Client: What are the two sequences?

Consultant: The target is an arachnid corticotropin-releasing factor-binding protein: MLATQNITENVVQLNPKDCIFVKTEEGIYSLISEDESNLVCGLYLMASPTQLVEIEFLHFDVSCHKKGLLSVVDGWELMGQFFPSVEDHPIPRDARYHEFCGHLKPKKVFRMSQNVGLIEYRIPTIGQGFTVRIRFIDNPKRK

The starting design is a 65-residue minibinder: MNEYEEEMRKLAAEFAEIAKEAQKKGKFSEHLNRRFSKGIDEELKEKVKEVFKGMSEVFREVLKQ

A model of the two together, with the target as the first chain:
Amino acid sequence: MLATQNITENVVQLNPKDCIFVKTEEGIYSLISEDESNLVCGLYLMASPTQLVEIEFLHFDVSCHKKGLLSVVDGWELMGQFFPSVEDHPIPRDARYHEFCGHLKPKKVFRMSQNVGLIEYRIPTIGQGFTVRIRFIDNPKRK
Amino acid sequence: MNEYEEEMRKLAAEFAEIAKEAQKKGKFSEHLNRRFSKGIDEELKEKVKEVFKGMSEVFREVLKQ
């Protein structure tokens, strides 16, 4: 008698009603819009202080209609405050943001400068959304 | 898990509650809303500063190694 456990990659389905997510684990996260609201929501990602966050899109469908937009942010931002701070990470604010809309998946892997990353989005079209693979890699500037 | 990771996780949990409250008030994203908080909710903004200060302290200590 042998019990063989098939391990498959599990996709964590984000509940769009929560709107704000803070995740500290690697994995595959999926969000599908369930209403037509114009709310801005965010997926905040945090790795160990000795790691970097990588973001790779596996699926992307965020129409530019109705101001649909998704931004990949190098760092965290809330109420005009940034982490890492501008003092610790002297990258211009504009350089932290990369915006996307449309139906074509961004093809690059986004590597954050530090241990945090953020996906901000407004997806007012029911059924649209995204799926991302989040990896935490060792920071090459750490021993 | 070392104490730096534990402290970061505690700060992330505090941040989550602050971010949810800011979102309800429409003060969540500087970039996508193209609006910055006018300071109507200075208490909440100060809480963000405190959390990010704590995260920065942990981050800087780790980087000293």

Client: Where do they meet?

Consultant: The binder's two helices cover a largely hydrophobic face including target Y44, M46, W76, L78 and F83. Its connecting loop reaches toward target V40, E77 and E120. All structures and binding effects here are predictions, not measurements.

Client: Can I order A to L at position 16 and N to Q at position 33 without worrying about losing binding?

Consultant: No, predicted binding drops sharply. Binder A16 rests on target V22, and N33 grazes target V40. The variant has no reliable modelled placement, so contacts cannot explain the loss.

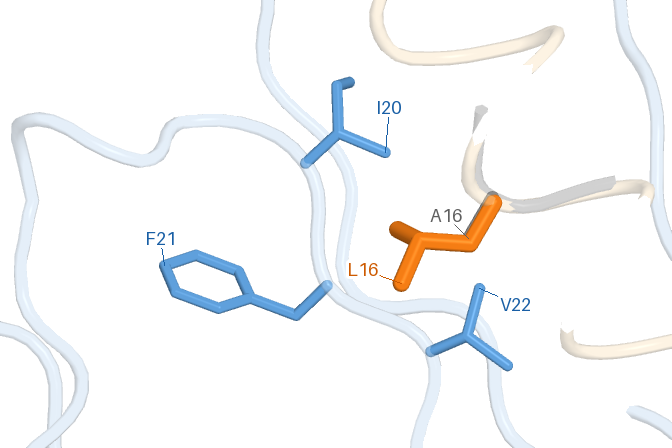
A to L at position 16 near target I20, F21 and V22, with the old side chain gray, the new orange and target residues blue. These views use one predicted model apiece and draw its polar contacts as dashes; the text follows the consensus of the predictions, so the two can differ.

Client: Assuming E to D at position 5, M to E at position 8 and F to R at position 28 were built, would that beat the incumbent?

Consultant: Probably not; it is predicted to fall far short. Binder D5 keeps the hydrogen bond to target S48. E8 puts charge against target M46 and P49, while R28 replaces a ring nestled among target I20, V40 and L78. Burying those charges may cost more than R28's new salt bridge to target E120 repays.

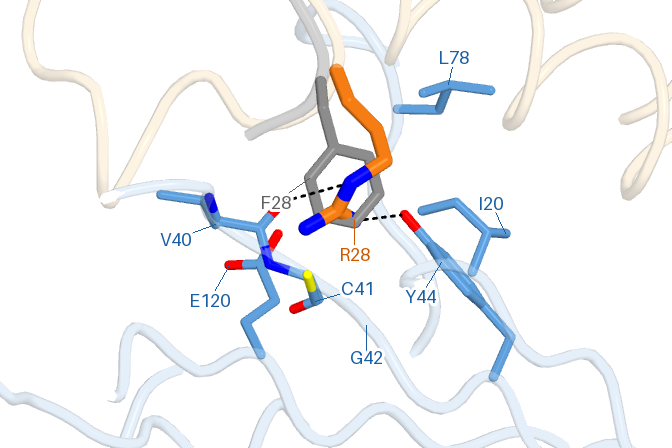
F to R at position 28, with target I20, V40, L78 and E120.

Client: I'm thinking about A to V at position 19, F to Y at position 28 and F to Y at position 36. Worth it?

Consultant: Not for binding; no change is expected. Binder V19 fits closer to target I20 and L78, Y28 hydrogen-bonds to target Y44, and position 36 makes no lasting contact. Binder E30 loses its backbone bond to target E77, perhaps offsetting the additions.

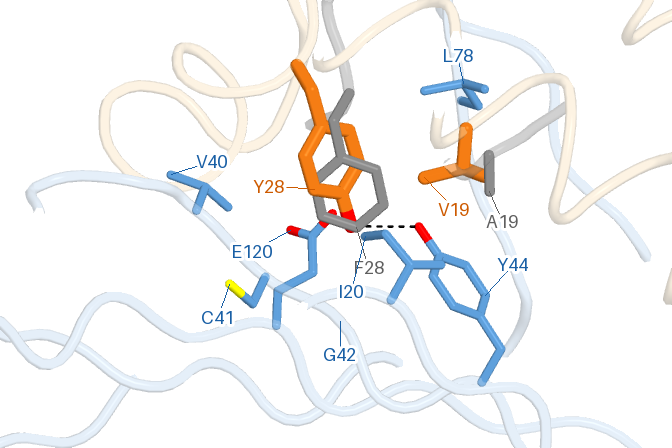
F to Y at position 28 and A to V at position 19, with target I20, Y44 and L78.

Client: Can I safely order A to L at position 16 with F to A at position 36?

Consultant: Yes, predicted binding holds steady. Binder L16 extends from target V22 to I20 and F21, while A36 stays clear. Leucine evidently can fit, suggesting the first round's trouble involves Q33 or that pairing.

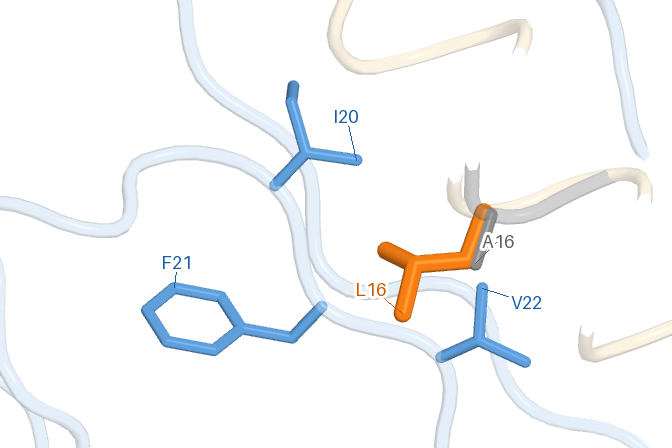
A to L at position 16, with target I20, F21 and V22.

Client: Would A to D at position 12 with H to K at position 31 beat the incumbent?

Consultant: Probably not; predicted binding falls short. Binder K31 trades a hydrogen bond with target E99 for a salt bridge. But D12 presses a carboxylate against hydrophobic target V22 and M46, and binder E5 loses target S48, suggesting a dislodged first helix.

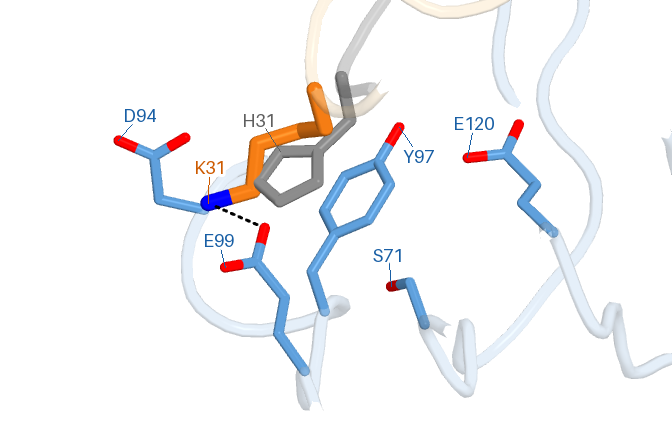
H to K at position 31, with target Y97 and E99.

Client: I'm considering F to W at position 15 and K to A at position 20. Worth it?

Consultant: Probably not; binding is predicted to fall. Binder W15 meets the same target Y44, W76 and L78 as phenylalanine, while A20 nearly loses target I20. Binder E5 again leaves target S48. Either extra bulk or lost packing could be responsible.

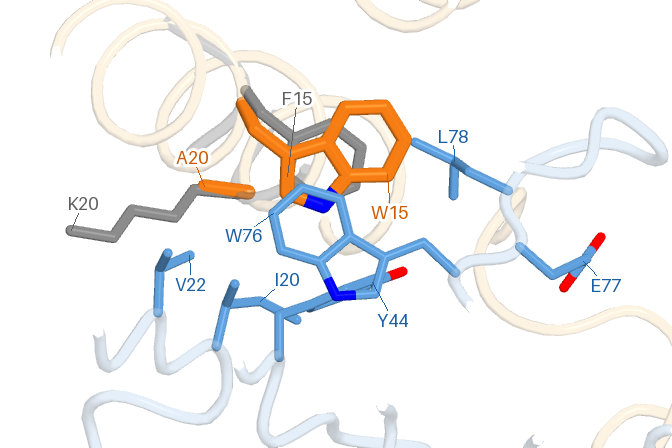
F to W at position 15 and K to A at position 20, with target I20, Y44 and W76.

Client: Can I order K to Q at position 27 and F to Y at position 28 without losing binding?

Consultant: Yes, predicted binding improves, making this the incumbent. Binder Q27 still touches target M79, and Y28 keeps most of the ring's packing while hydrogen-bonding to target Y44. Since Y28 also appears in an even round, it cannot take sole credit.

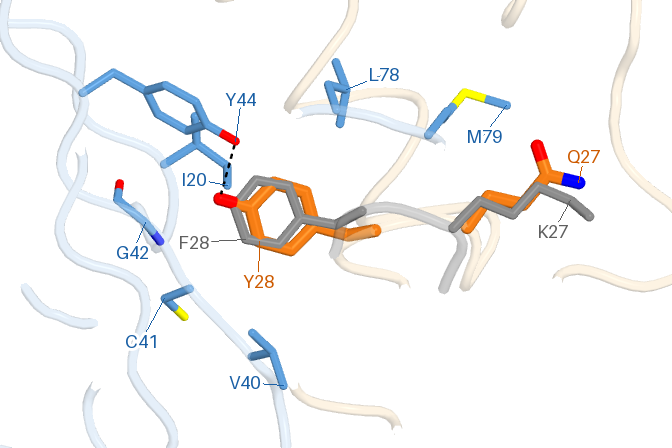
F to Y at position 28 and K to Q at position 27, with target Y44 and M79.

Client: If R to L at position 9, E to T at position 30 and H to R at position 31 were built, would that beat the incumbent?

Consultant: Most likely, yes; the predicted gain carries all three forward. Binder L9 settles against target T24. T30 removes a negative charge beside target E77 and hydrogen-bonds to target E120. R31 gives up target E99 for a salt bridge to D94 and a backbone bond to E77. The loop plausibly suits this acidic patch better.

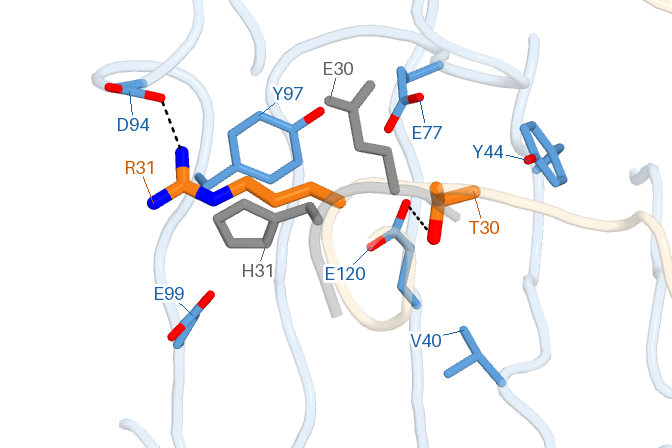
H to R at position 31 and E to T at position 30, with target E77, D94 and E120.

Client: How about L to M at position 32, F to P at position 36 and F to Y at position 59?

Consultant: A gain is predicted, so this becomes the incumbent. Flexible binder M32 loses a backbone bond to target R122 but reaches beyond L69 to L70 and S71. Binder Y59 stays on target F83 and adds hydrogen bonds to Q114 and R142. P36 has no lasting contact. Their separate contributions are unresolved.

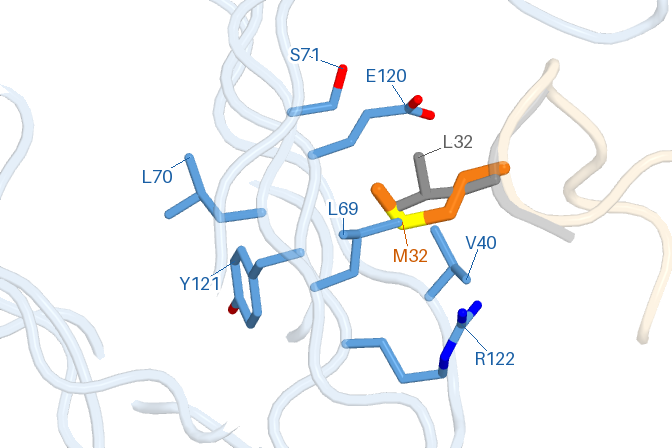
L to M at position 32, with target L69, L70, S71 and R122.

Client: Is it safe to order S to R at position 29 and I to L at position 40?

Consultant: Yes, modelled binding holds steady, so the incumbent stays. Binder R29 keeps the backbone bond to target M79, and both new side chains lean on that methionine without evident benefit.

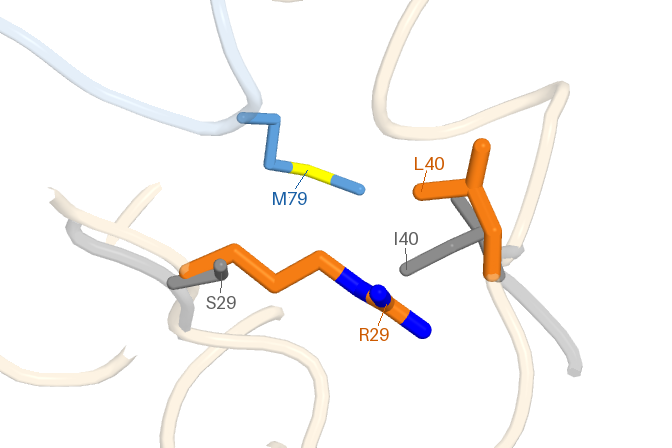
S to R at position 29 and I to L at position 40, with target M79.

Client: Would those two substitutions plus K to V at position 45 beat the incumbent?

Consultant: Probably not; they are predicted to be even. Binder V45 touches target M79 as lysine does, L40 joins it, and R29 keeps only the backbone bond. Position 45 apparently needs no charge.

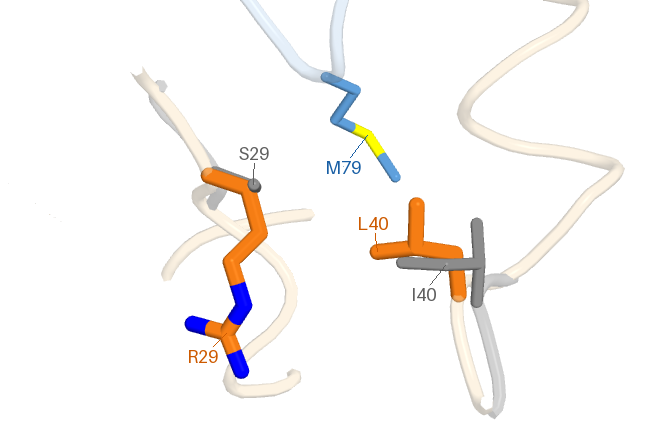
S to R at position 29 and I to L at position 40, beside target M79.

Client: I'm thinking about K to D at position 49 and K to R at position 64. Worthwhile?

Consultant: Not for binding; no change is expected. Binder position 49 touches neutral target Q81 with either charge, and position 64 stays off the interface.

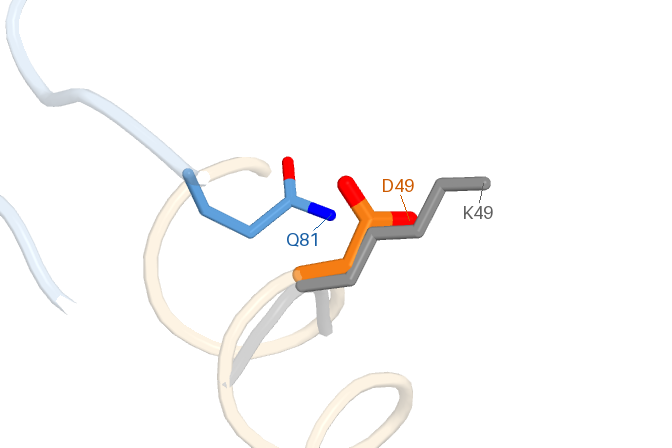
K to D at position 49, with target Q81.

Client: Can I order Y to H at position 4 and E to P at position 42 without losing binding?

Consultant: Yes, predicted binding holds. Either ring at binder position 4 only brushes target P49, and position 42 has no lasting contact, so little seems at stake.

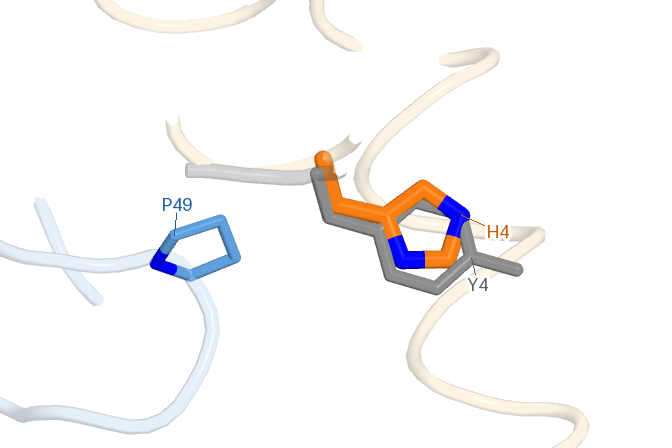
Y to H at position 4, with target P49.

Client: Would E to K at position 6, K to V at position 45 and V to A at position 62 beat the incumbent?

Consultant: Probably not; the prediction is a tie. Binder position 6 remains out of contact, V45 retains target M79, and even the smaller A62 still reaches target P49.

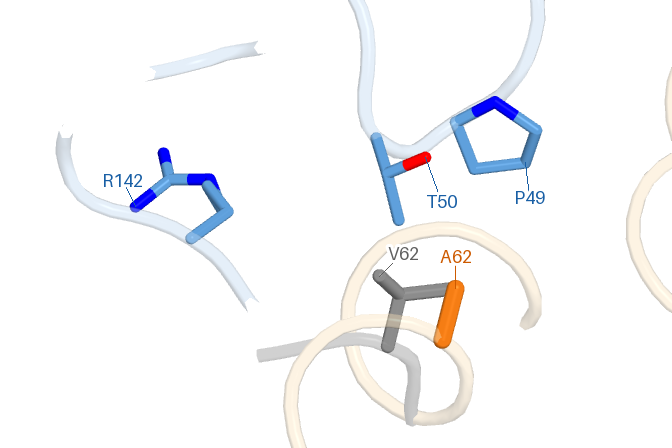
V to A at position 62, with target P49, T50 and R142.

Client: What about Y to M at position 28, M to F at position 32 and M to V at position 55?

Consultant: Probably not worth it; binding is predicted to fall. Binder M28 fills the pocket but cannot keep the hydroxyl's bond to target Y44. Rigid F32 loses target L70, and shorter V55 loses target W76. Any of these might contribute.

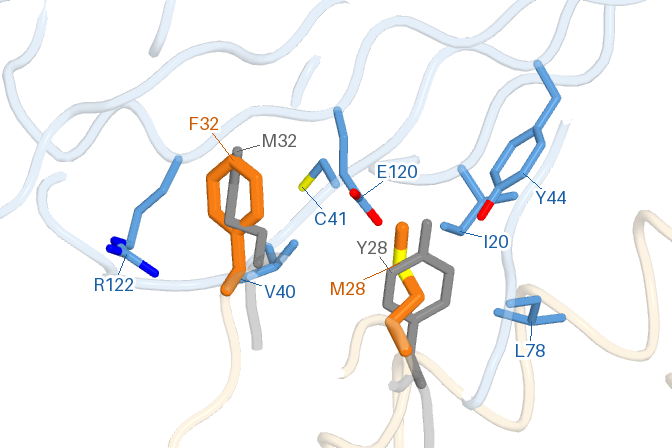
Y to M at position 28 and M to F at position 32, with target V40, Y44 and R122.

Client: Can I safely order F to Y at position 15, V to I at position 48 and Y to F at position 59?

Consultant: Yes, binding is expected to hold. Binder Y15 loses target V22 but hydrogen-bonds to Y44, and I48 adds target M79. F59 keeps most packing without the bonds to target Q114 and R142, so those are either dispensable or compensated.

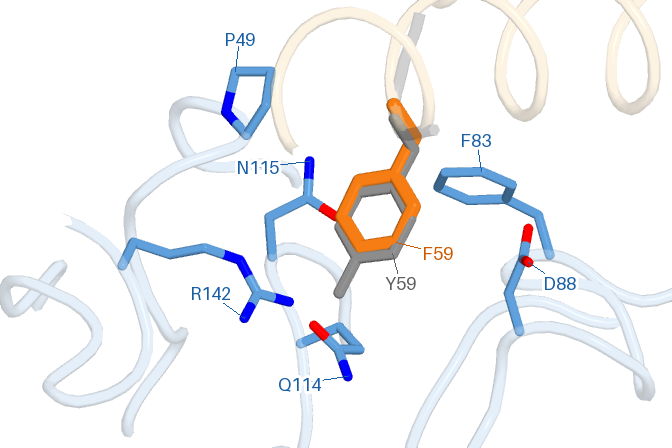
Y to F at position 59, with target F83, Q114 and R142.

Client: Would M to I at position 8, A to V at position 16 and V to A at position 48 beat the incumbent?

Consultant: Probably not; it is predicted to fall far short. Binder I8 keeps target M46 but loses P49 and F83, V16 stays on target V22, and A48 loses target Q81. Binder E5 and L9 also detach, suggesting the branched residues seat the first helix poorly.

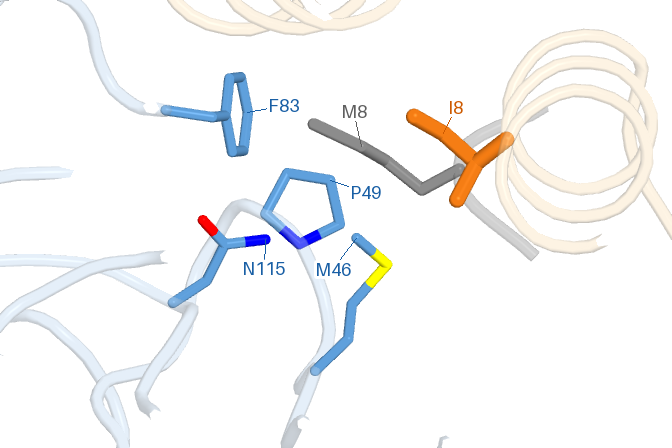
M to I at position 8, with target M46, P49 and F83.

Client: Which design is best overall?

Consultant: The one carrying L9, Q27, Y28, T30, R31, M32, P36 and Y59, predicted to bind far better than the start: MNEYEEEMLKLAAEFAEIAKEAQKKGQYSTRMNRRPSKGIDEELKEKVKEVFKGMSEVYREVLKQ

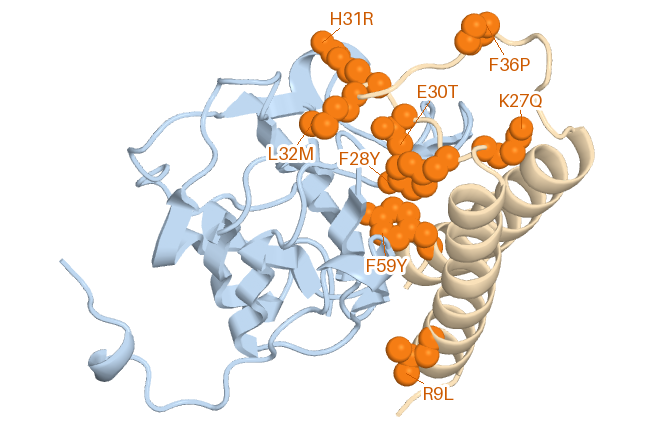
The final complex, target pale blue and binder pale orange, with changed side chains as orange spheres.

Client: So what does this target want?

Consultant: The predictions favor hydrophobic helix faces: binder M8, A12 and M55 against target M46, and aromatics at binder positions 15, 52 and 59 over target W76 and F83. In the loop, they favor binder Y28 beside target Y44, flexible M32 along target L69 to S71, and neutral T30 with positive R31 facing the acidic patch. Binder positions 36, 45, 49 and 64 appear permissive.

Although grouped substitutions blur the blame, the predictions argue against charges at binder positions 8, 12 and 28, tryptophan at 15, trimming 20, 48 or 55, and replacing M8 or N33.